# Nanobody replacements against a stress-response A/B barrel protein

The target, a stress-response A/B barrel domain-containing protein from Bacteroidota: MDTQTRREFISETGKATVMGGIGAFSSATWENQLAHKFIHHVYFWLKQPDSAADKQKLIAGLKKLASAKTIRMSHIGVPAATNRDVIDRSYAVSWLLVFDNAADQESYQNDPIHHQFIDDCSPLWQKVVVYDSVEPA

The starting binder, a nanobody (VHH): QVQLQESGGGLVQPGGSLRLSCAASGSTISTYAVGWYRQAPGKQREPVAISFSDGTLRYAEPVKGRFTISRDNAQNKVYLQMNSLKPEDTAVYYCWLFNKETYSSSWGQGTQVTVSS

Here is the predicted structure of the unmutated complex.
């Protein structure tokens, strides 16, 4: 839906809709869920880049890791099918995390489920790059 | 770069005991996760016992109650006491260190443990 559906930009009798609902109400209640958050974004390169099994094992480990208690939002990604000179498609898996603050990111590092992730998956990668970011002051 | 050297492997009868030792050099181990992995013929390397820098210990299910990991931060060493050994414990045992600052592993060369009559 959202839209496809189309509906968010189309109105014959003057609506605003779509959907996701009833446009005006949705717009009036919209909030930036990333406001004032701490973003922890990780990119993994595998030791065996062509191993589908290793890639799936890492993804499965991240799915379990997503249950860590201070994570507010998460995304497990792979390189999108996009191609411009500025786009780095060389990584195997990306891991985006949203926390309320830096202390919650630090607590995540010490969560028992994070320890298990390190046990199970740290042999799989050769390189990791991390981008931590907060809103400008 | 941290370098790791294992010792203490060998041949032992079922029911016996071995104590593995790992000496670290190039950095202190106090802030690292350290521990032991093993790899049996034809199998993937698997975690055995890990000591995290926060004091948390983790053991693989097949070794719980039989193996004990310990670390000596002052001497930069990690130990694995292996009791009640079984033929299924036969593997190359690797000392392992995880640096959370670089999110990377360091490995020793491995020591063979063979449990056989």
């Amino acid at each position: 839906m959202d839209t496809q559906t189309r509906r968010e930009f189309i109105s014959e009798t003057g609506k605003a809709t779509v959907m996701g609902g009833i446009g005006a109400f949705s717009s009036a209640t919209w909030e930036n869920q990333l406001a004032h958050k701490f973003i922890h974004h990780v990119y993994f390169w595998l030791k065996q880049p062509d191993s589908a099994a290793d890639k799936q094992k890492l993804i499965a480990g991240l799915k379990k890791l997503a249950s860590a208690k201070t994570i507010r939002m998460s995304h497990i990604g792979v390189p999108a099918a996009t191609n411009r000179d500025v786009i780095d498609r060389s990584y195997a898996v990306s891991w985006l995390l949203v926390f309320d603050n830096a202390a919650d990111q630090e607590s995540y590092q010490n969560d028992p489920i994070h320890h298990q992730f390190i046990d199970d998956c740290s042999p799989l990668w050769q390189k990791v790059v991390v981008y931590d970011s907060v809103e400008p002051a | 770069q941290v370098q790791l050297q294992e010792s203490g492997g060998g041949l032992v009868q079922p029911g016996g005991s071995l104590r593995l030792s790992c000496a670290a050099s190039g950095s202190t181990i106090s802030t690292y996760a350290v521990g032991w992995y093993r790899q049996a013929p034809g199998k993937q390397r698997e975690p055995v016992a890990i000591s995290f820098s926060d004091g948390t210990l983790r053991y693989a299910e097949p070794v719980k109650g039989r193996f004990t990991i310990s670390r000596d931060n002052a001497q930069n060493k990690v130990y694995l006491q292996m009791n009640s050994l079984k033929p299924e414990d036969t593997a190359v045992y690797y000392c392992w260190l995880f640096n959370k600052e670089t999110y990377s592993s360091s490995w020793g060369q491995g020591t063979q443990v063979t449990v056989s009559s």

The site centres on a target helix bearing His114, His115, Ile118, Asp119 and Ser122, with Trp125 and Val128 nearby. The binder's CDR2 faces His115 and Asp119, while CDR3 covers Ile118 and Trp125. Numbering is sequential along each chain rather than by an antibody scheme.

Every structure and binding outcome here is a prediction from a modelled interface, not a measurement. Each candidate is built on and compared with the best design so far, called the template.

## W96Y and Y103F

The W96Y/Y103F form is predicted to grip the target far less tightly, and has no reliable pose. In the template's CDR3, Trp96 rests on the target's Ile118, while Tyr103 lies among hydrophobic side chains and hydrogen-bonds to the target's His114. The smaller ring at 96 or the missing hydroxyl at 103 could be responsible.

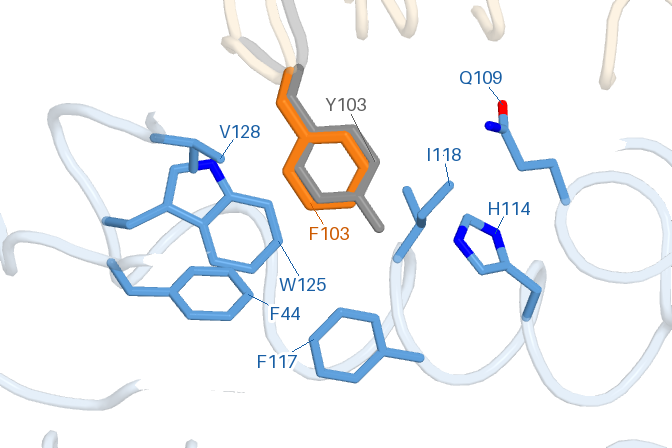
Y103F near the target's Phe44, His114, Ile118 and Trp125, with the old side chain gray, the new one orange and target residues blue. Throughout, dashed lines are the polar contacts of just the one model drawn; a bond that most other predictions lack is treated as absent in the text.

## S105Q

With S105Q, predicted affinity falls sharply. Ser105 in CDR3 only grazes the target's Ser122. Glutamine is longer, but no dependable pose emerges, and the contacts do not explain the loss.

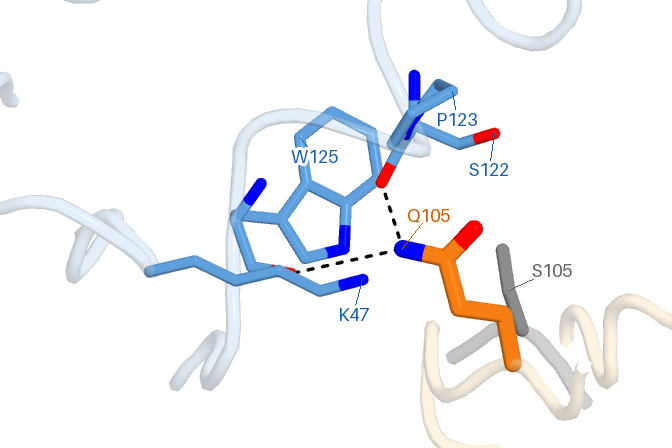
S105Q beside the target's Lys47, Ser122, Pro123 and Trp125.

## F52L

With F52L, the modelled binder holds the target much less firmly. Phe52 in CDR2 lies against the target's His115. The leucine version finds no convincing pose, suggesting that a flat ring suits this spot better than a branched chain.

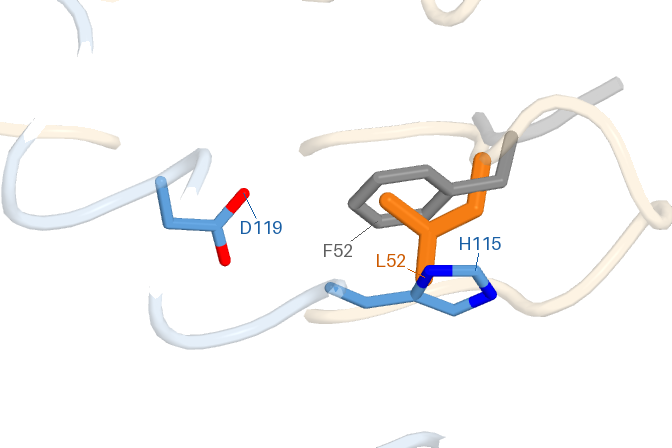
F52L, overlaid on the template's pose, with the target's His115 and Asp119.

## F98S and Y103F

The F98S/Y103F form is predicted to grip far more loosely, with its placement unresolved. Phe98 in CDR3 covers the target's Ile118, Ser122 and Trp125. Serine would probably leave that patch exposed, but the hydroxyl at binder position 103 also goes.

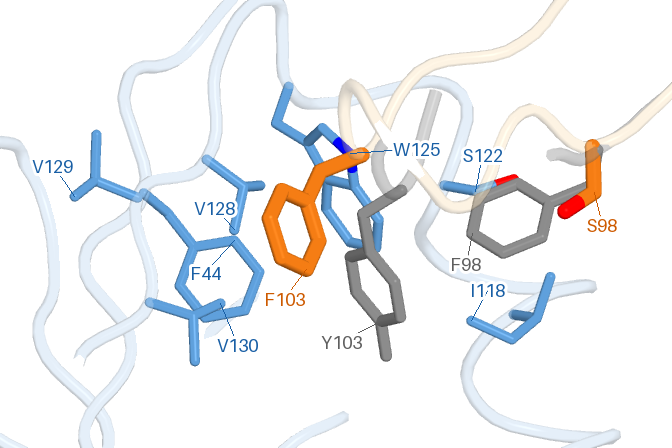
F98S and Y103F, overlaid on the template's pose, near the target's Ile118, Trp125 and Val128.

## I50H and S105Q

With I50H and S105Q, predicted affinity rises. Ile50 in CDR2 merely touches the target's Asp119, whereas histidine adds a hydrogen bond to that acidic residue. Gln105 bonds to the side chain and backbone of the target's Ser122. Since S105Q alone fares badly, His50 appears to let the glutamine work. This candidate becomes the template.

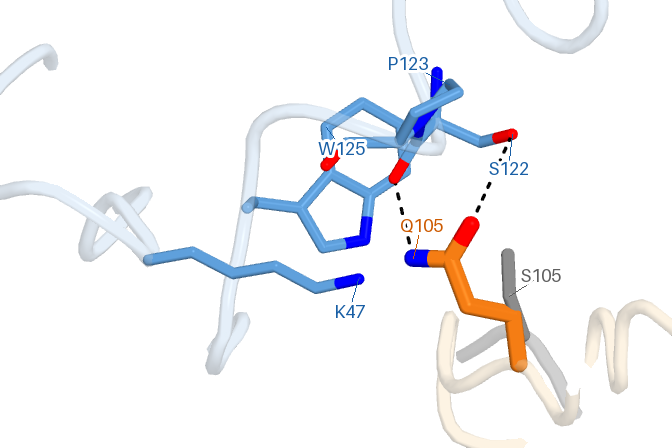
S105Q with the target's Ser122, Pro123, Trp125 and Lys47.

## F52Y, D54Y, Y103R and Q105D

With F52Y, D54Y, Y103R and Q105D, the binder is expected to hold much less firmly. No trustworthy pose remains. The replacements disturb hydrogen bonds from the binder's Asp54, Tyr103 and Gln105 to the target's His115, His114 and Ser122, respectively. Arginine also brings charge to a hydrophobic patch, though no single cause is isolated.

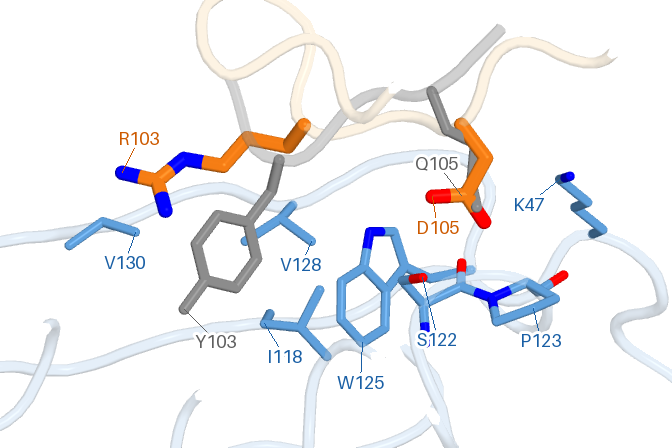
Y103R and Q105D, overlaid on the template's pose, near the target's Ile118, Ser122 and Trp125.

## K100R

The K100R form is predicted to grip about as tightly as the template. Lys100 in CDR3 has no lasting contact, while arginine forms a salt bridge with the target's Glu106 and a hydrogen bond to its Asn110. Exposure to water may offset their value. The template keeps lysine.

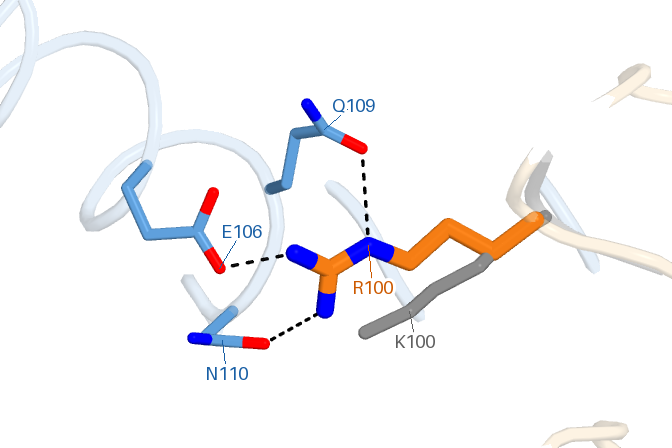
K100R with the target's Glu106, Gln109 and Asn110.

## A33G, H50I, F52Y and Q105H

With A33G, H50I, F52Y and Q105H, predicted affinity falls. Position 33 in CDR1 makes no steady contact either way. Ile50 gives up the hydrogen bond to the target's Asp119, while Tyr52 gains bonds to that residue and the His115 backbone. His105 reaches the target's Lys47 but loses the bond to the Ser122 side chain. The losses may outweigh the gains.

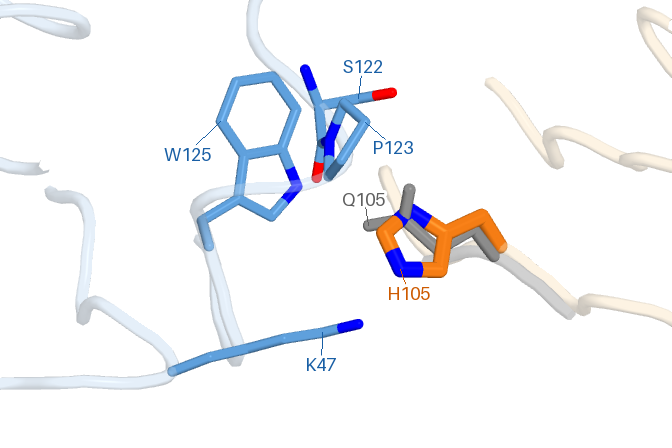
Q105H among the target's Lys47, Ser122, Pro123 and Trp125.

## F52L and D54E

With F52L and D54E, the modelled hold is far weaker. Leu52 still touches the target's His115 but loses Ile118, and the longer Glu54 loses aspartate's hydrogen bond to His115. The pose shifts, and the binder's Thr56 and Arg58 stop packing against the target's His115 and Gln116, respectively. CDR2 seems to need a precise fit.

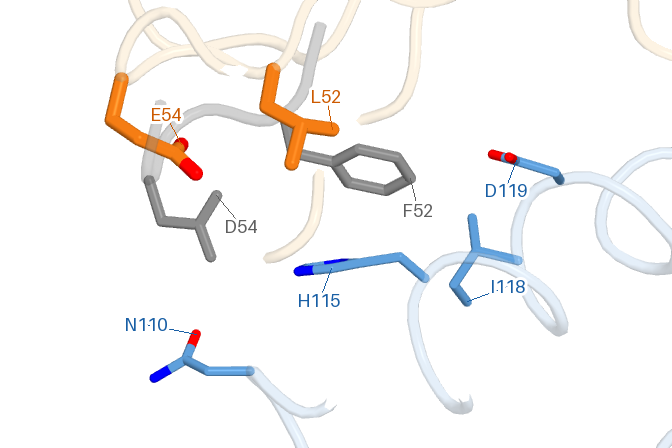
F52L and D54E near the target's His115, Ile118 and Asp119.

## F52L, D54N, T56D and F98Y

The F52L/D54N/T56D/F98Y form is predicted to grip much less tightly and has no settled pose. The CDR2 replacements all alter partners of the target's His115, while F98Y adds a hydroxyl over its hydrophobic patch. F52L, already harmful alone, may be explanation enough.

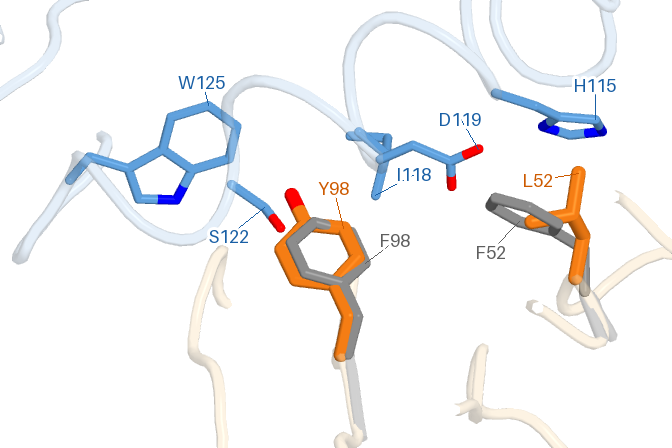
F98Y and F52L, overlaid on the template's pose, with the target's His115, Ile118 and Trp125.

## F98D and Q105I

With F98D and Q105I, predicted affinity drops steeply, and the pose is uncertain. Aspartate puts a charge where a ring covered the target's Ile118 and Trp125, and isoleucine cannot make glutamine's side-chain hydrogen bonds to the target's Ser122. Either mismatch could matter.

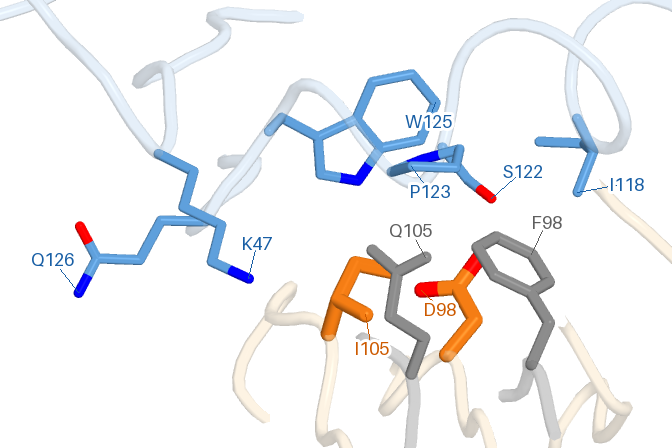
F98D and Q105I near the target's Ile118, Ser122 and Trp125.

## F52S, W96Y, F98W and Y103F

With F52S, W96Y, F98W and Y103F, the binder is expected to hold far less firmly. No credible pose appears. All four original rings touch the target's Ile118, so removing one and reshaping the others probably spoils the fit around it.

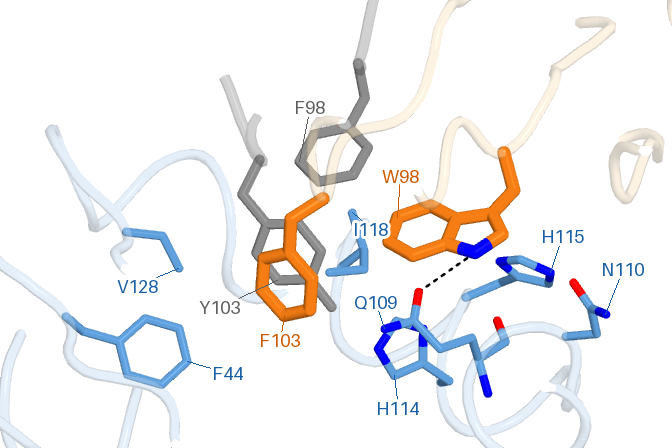
Y103F and F98W near the target's Phe44, His114, Ile118 and Val128.

## F52L and R58V

The F52L/R58V form has a far looser predicted grip and no clear placement. Valine removes the salt bridge from Arg58 in CDR2 to the target's Asp119 and the hydrogen bond to its Gln116. With leucine again at 52, valine's own effect is unknown.

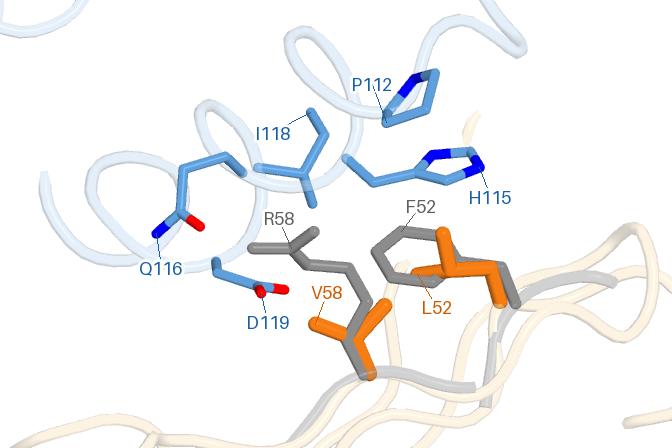
R58V and F52L, overlaid on the template's pose, with the target's His115, Gln116 and Asp119.

## F52Y

With F52Y alone, predicted affinity rises greatly. The ring stays against the target's His115 and Ile118, and the new hydroxyl hydrogen-bonds to the His115 backbone and Asp119. Adding polar bonds without sacrificing packing likely explains the gain, and suggests that earlier candidates with Tyr52 suffer from their other replacements. This becomes the template.

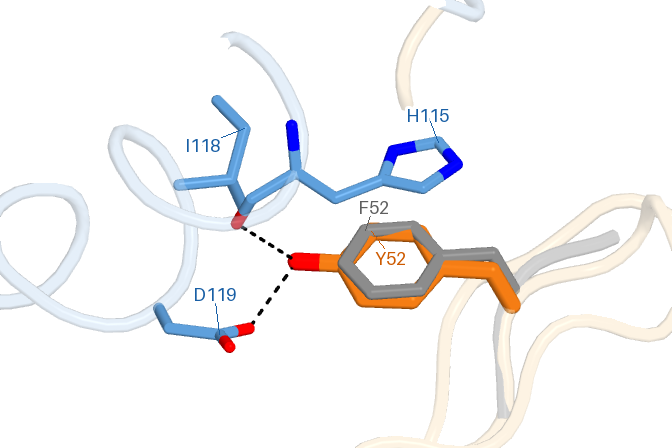
F52Y with the target's His115, Ile118 and Asp119.

## R58S, F98M, Y103L and Q105H

With R58S, F98M, Y103L and Q105H, the modelled binder holds much less firmly and lacks a reliable pose. It loses the salt bridge to the target's Asp119, the rings over Ile118 and Trp125, and the glutamine at Ser122. Hydrophobic character alone may not suffice at 98 and 103, but the effects cannot be separated.

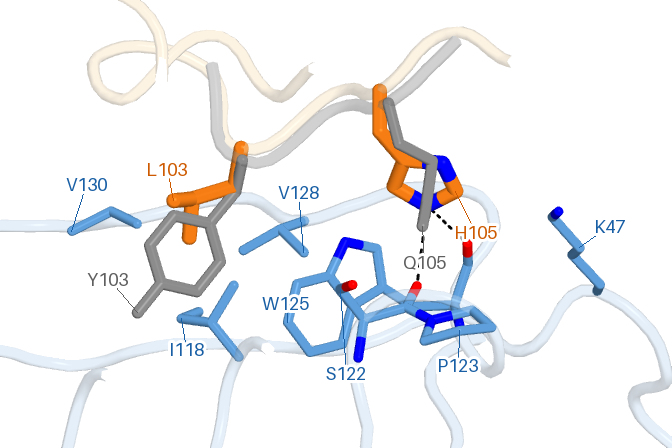
Y103L and Q105H near the target's Ile118, Ser122, Trp125 and Val128.

## Y52H, R58I, W96Y and K100R

The Y52H/R58I/W96Y/K100R form is predicted to grip more tightly. His52 keeps a ring against the target's His115 and Ile118, and hydrogen-bonds to His115 and Asp119. Ile58 still packs against the target's His115 and Gln116, without arginine's polar bonds. Tyr96 trades contact with the target's Ile118 for a bond to Ser122, and Arg100 engages its Gln109 and Asn110.

Elsewhere, the binder's Tyr37 loses a bond to the target's Ser122, while its His50 loses a bond and its Pro47 a contact to the target's Asp119. No single replacement can be credited, and all four enter the template.

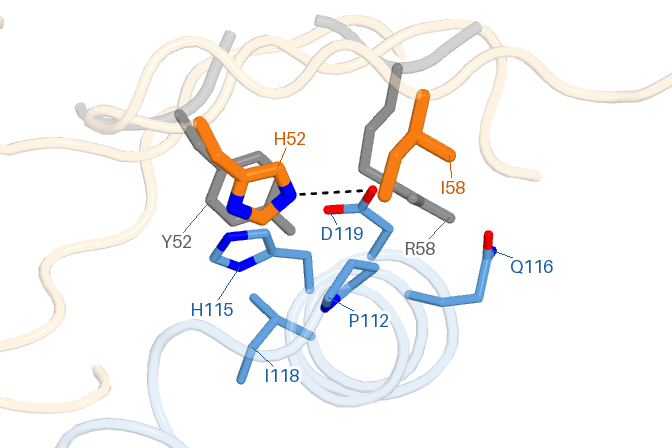
Y52H and R58I with the target's His115, Gln116, Ile118 and Asp119.

## F98Y and Q105H

With F98Y and Q105H, predicted affinity falls sharply. Tyr98 keeps phenylalanine's contacts, but His105 loses the bond to the target's Trp125 backbone. Despite new packing on the target's Pro123 and Val130, the binder's Tyr103 loses its bond to the target's His114 and its contact with Ile118. That disturbance may account for the loss.

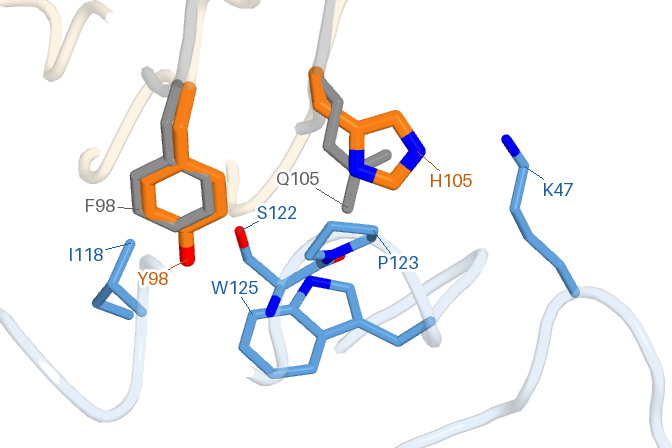
F98Y and Q105H near the target's Ile118, Ser122, Pro123 and Trp125.

## The resulting design

The best design carries I50H, F52H, R58I, W96Y, K100R and S105Q. Its interface is modelled with confidence, and it is predicted to bind far better than the starting nanobody.

Its sequence: QVQLQESGGGLVQPGGSLRLSCAASGSTISTYAVGWYRQAPGKQREPVAHSHSDGTLIYAEPVKGRFTISRDNAQNKVYLQMNSLKPEDTAVYYCYLFNRETYSQSWGQGTQVTVSS

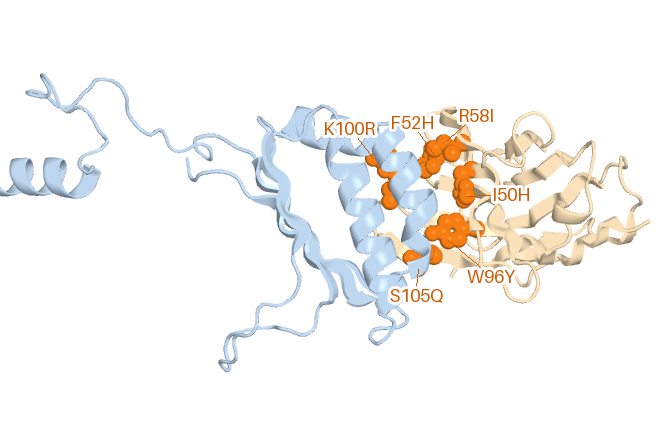
The final complex, with the target pale blue, the binder pale orange and side chains that differ from the start as orange spheres.

## What this target wants

Against the target's His115, Ile118 and Asp119, the predictions favor a ring that can hydrogen-bond at binder position 52, either tyrosine or, in the final combination, histidine. His50, Asp54 and Thr56 surround it. A salt bridge from position 58 is dispensable in that combination, where isoleucine supplies packing.

Over the target's Ile118 and Trp125, they favor keeping the binder's Phe98 and Tyr103, the latter also bonding to the target's His114. The target's Ser122 suits polar partners, namely Tyr96 and Gln105, though glutamine succeeds only alongside His50. Framework residues Tyr37 and Trp107 cover the target's Pro123, while Arg100 brings no clear gain alone.

The predictions argue against leucine at binder position 52. They also discourage replacing Asp54, Phe98, Tyr103 or Gln105, although that evidence comes entirely from combined replacements.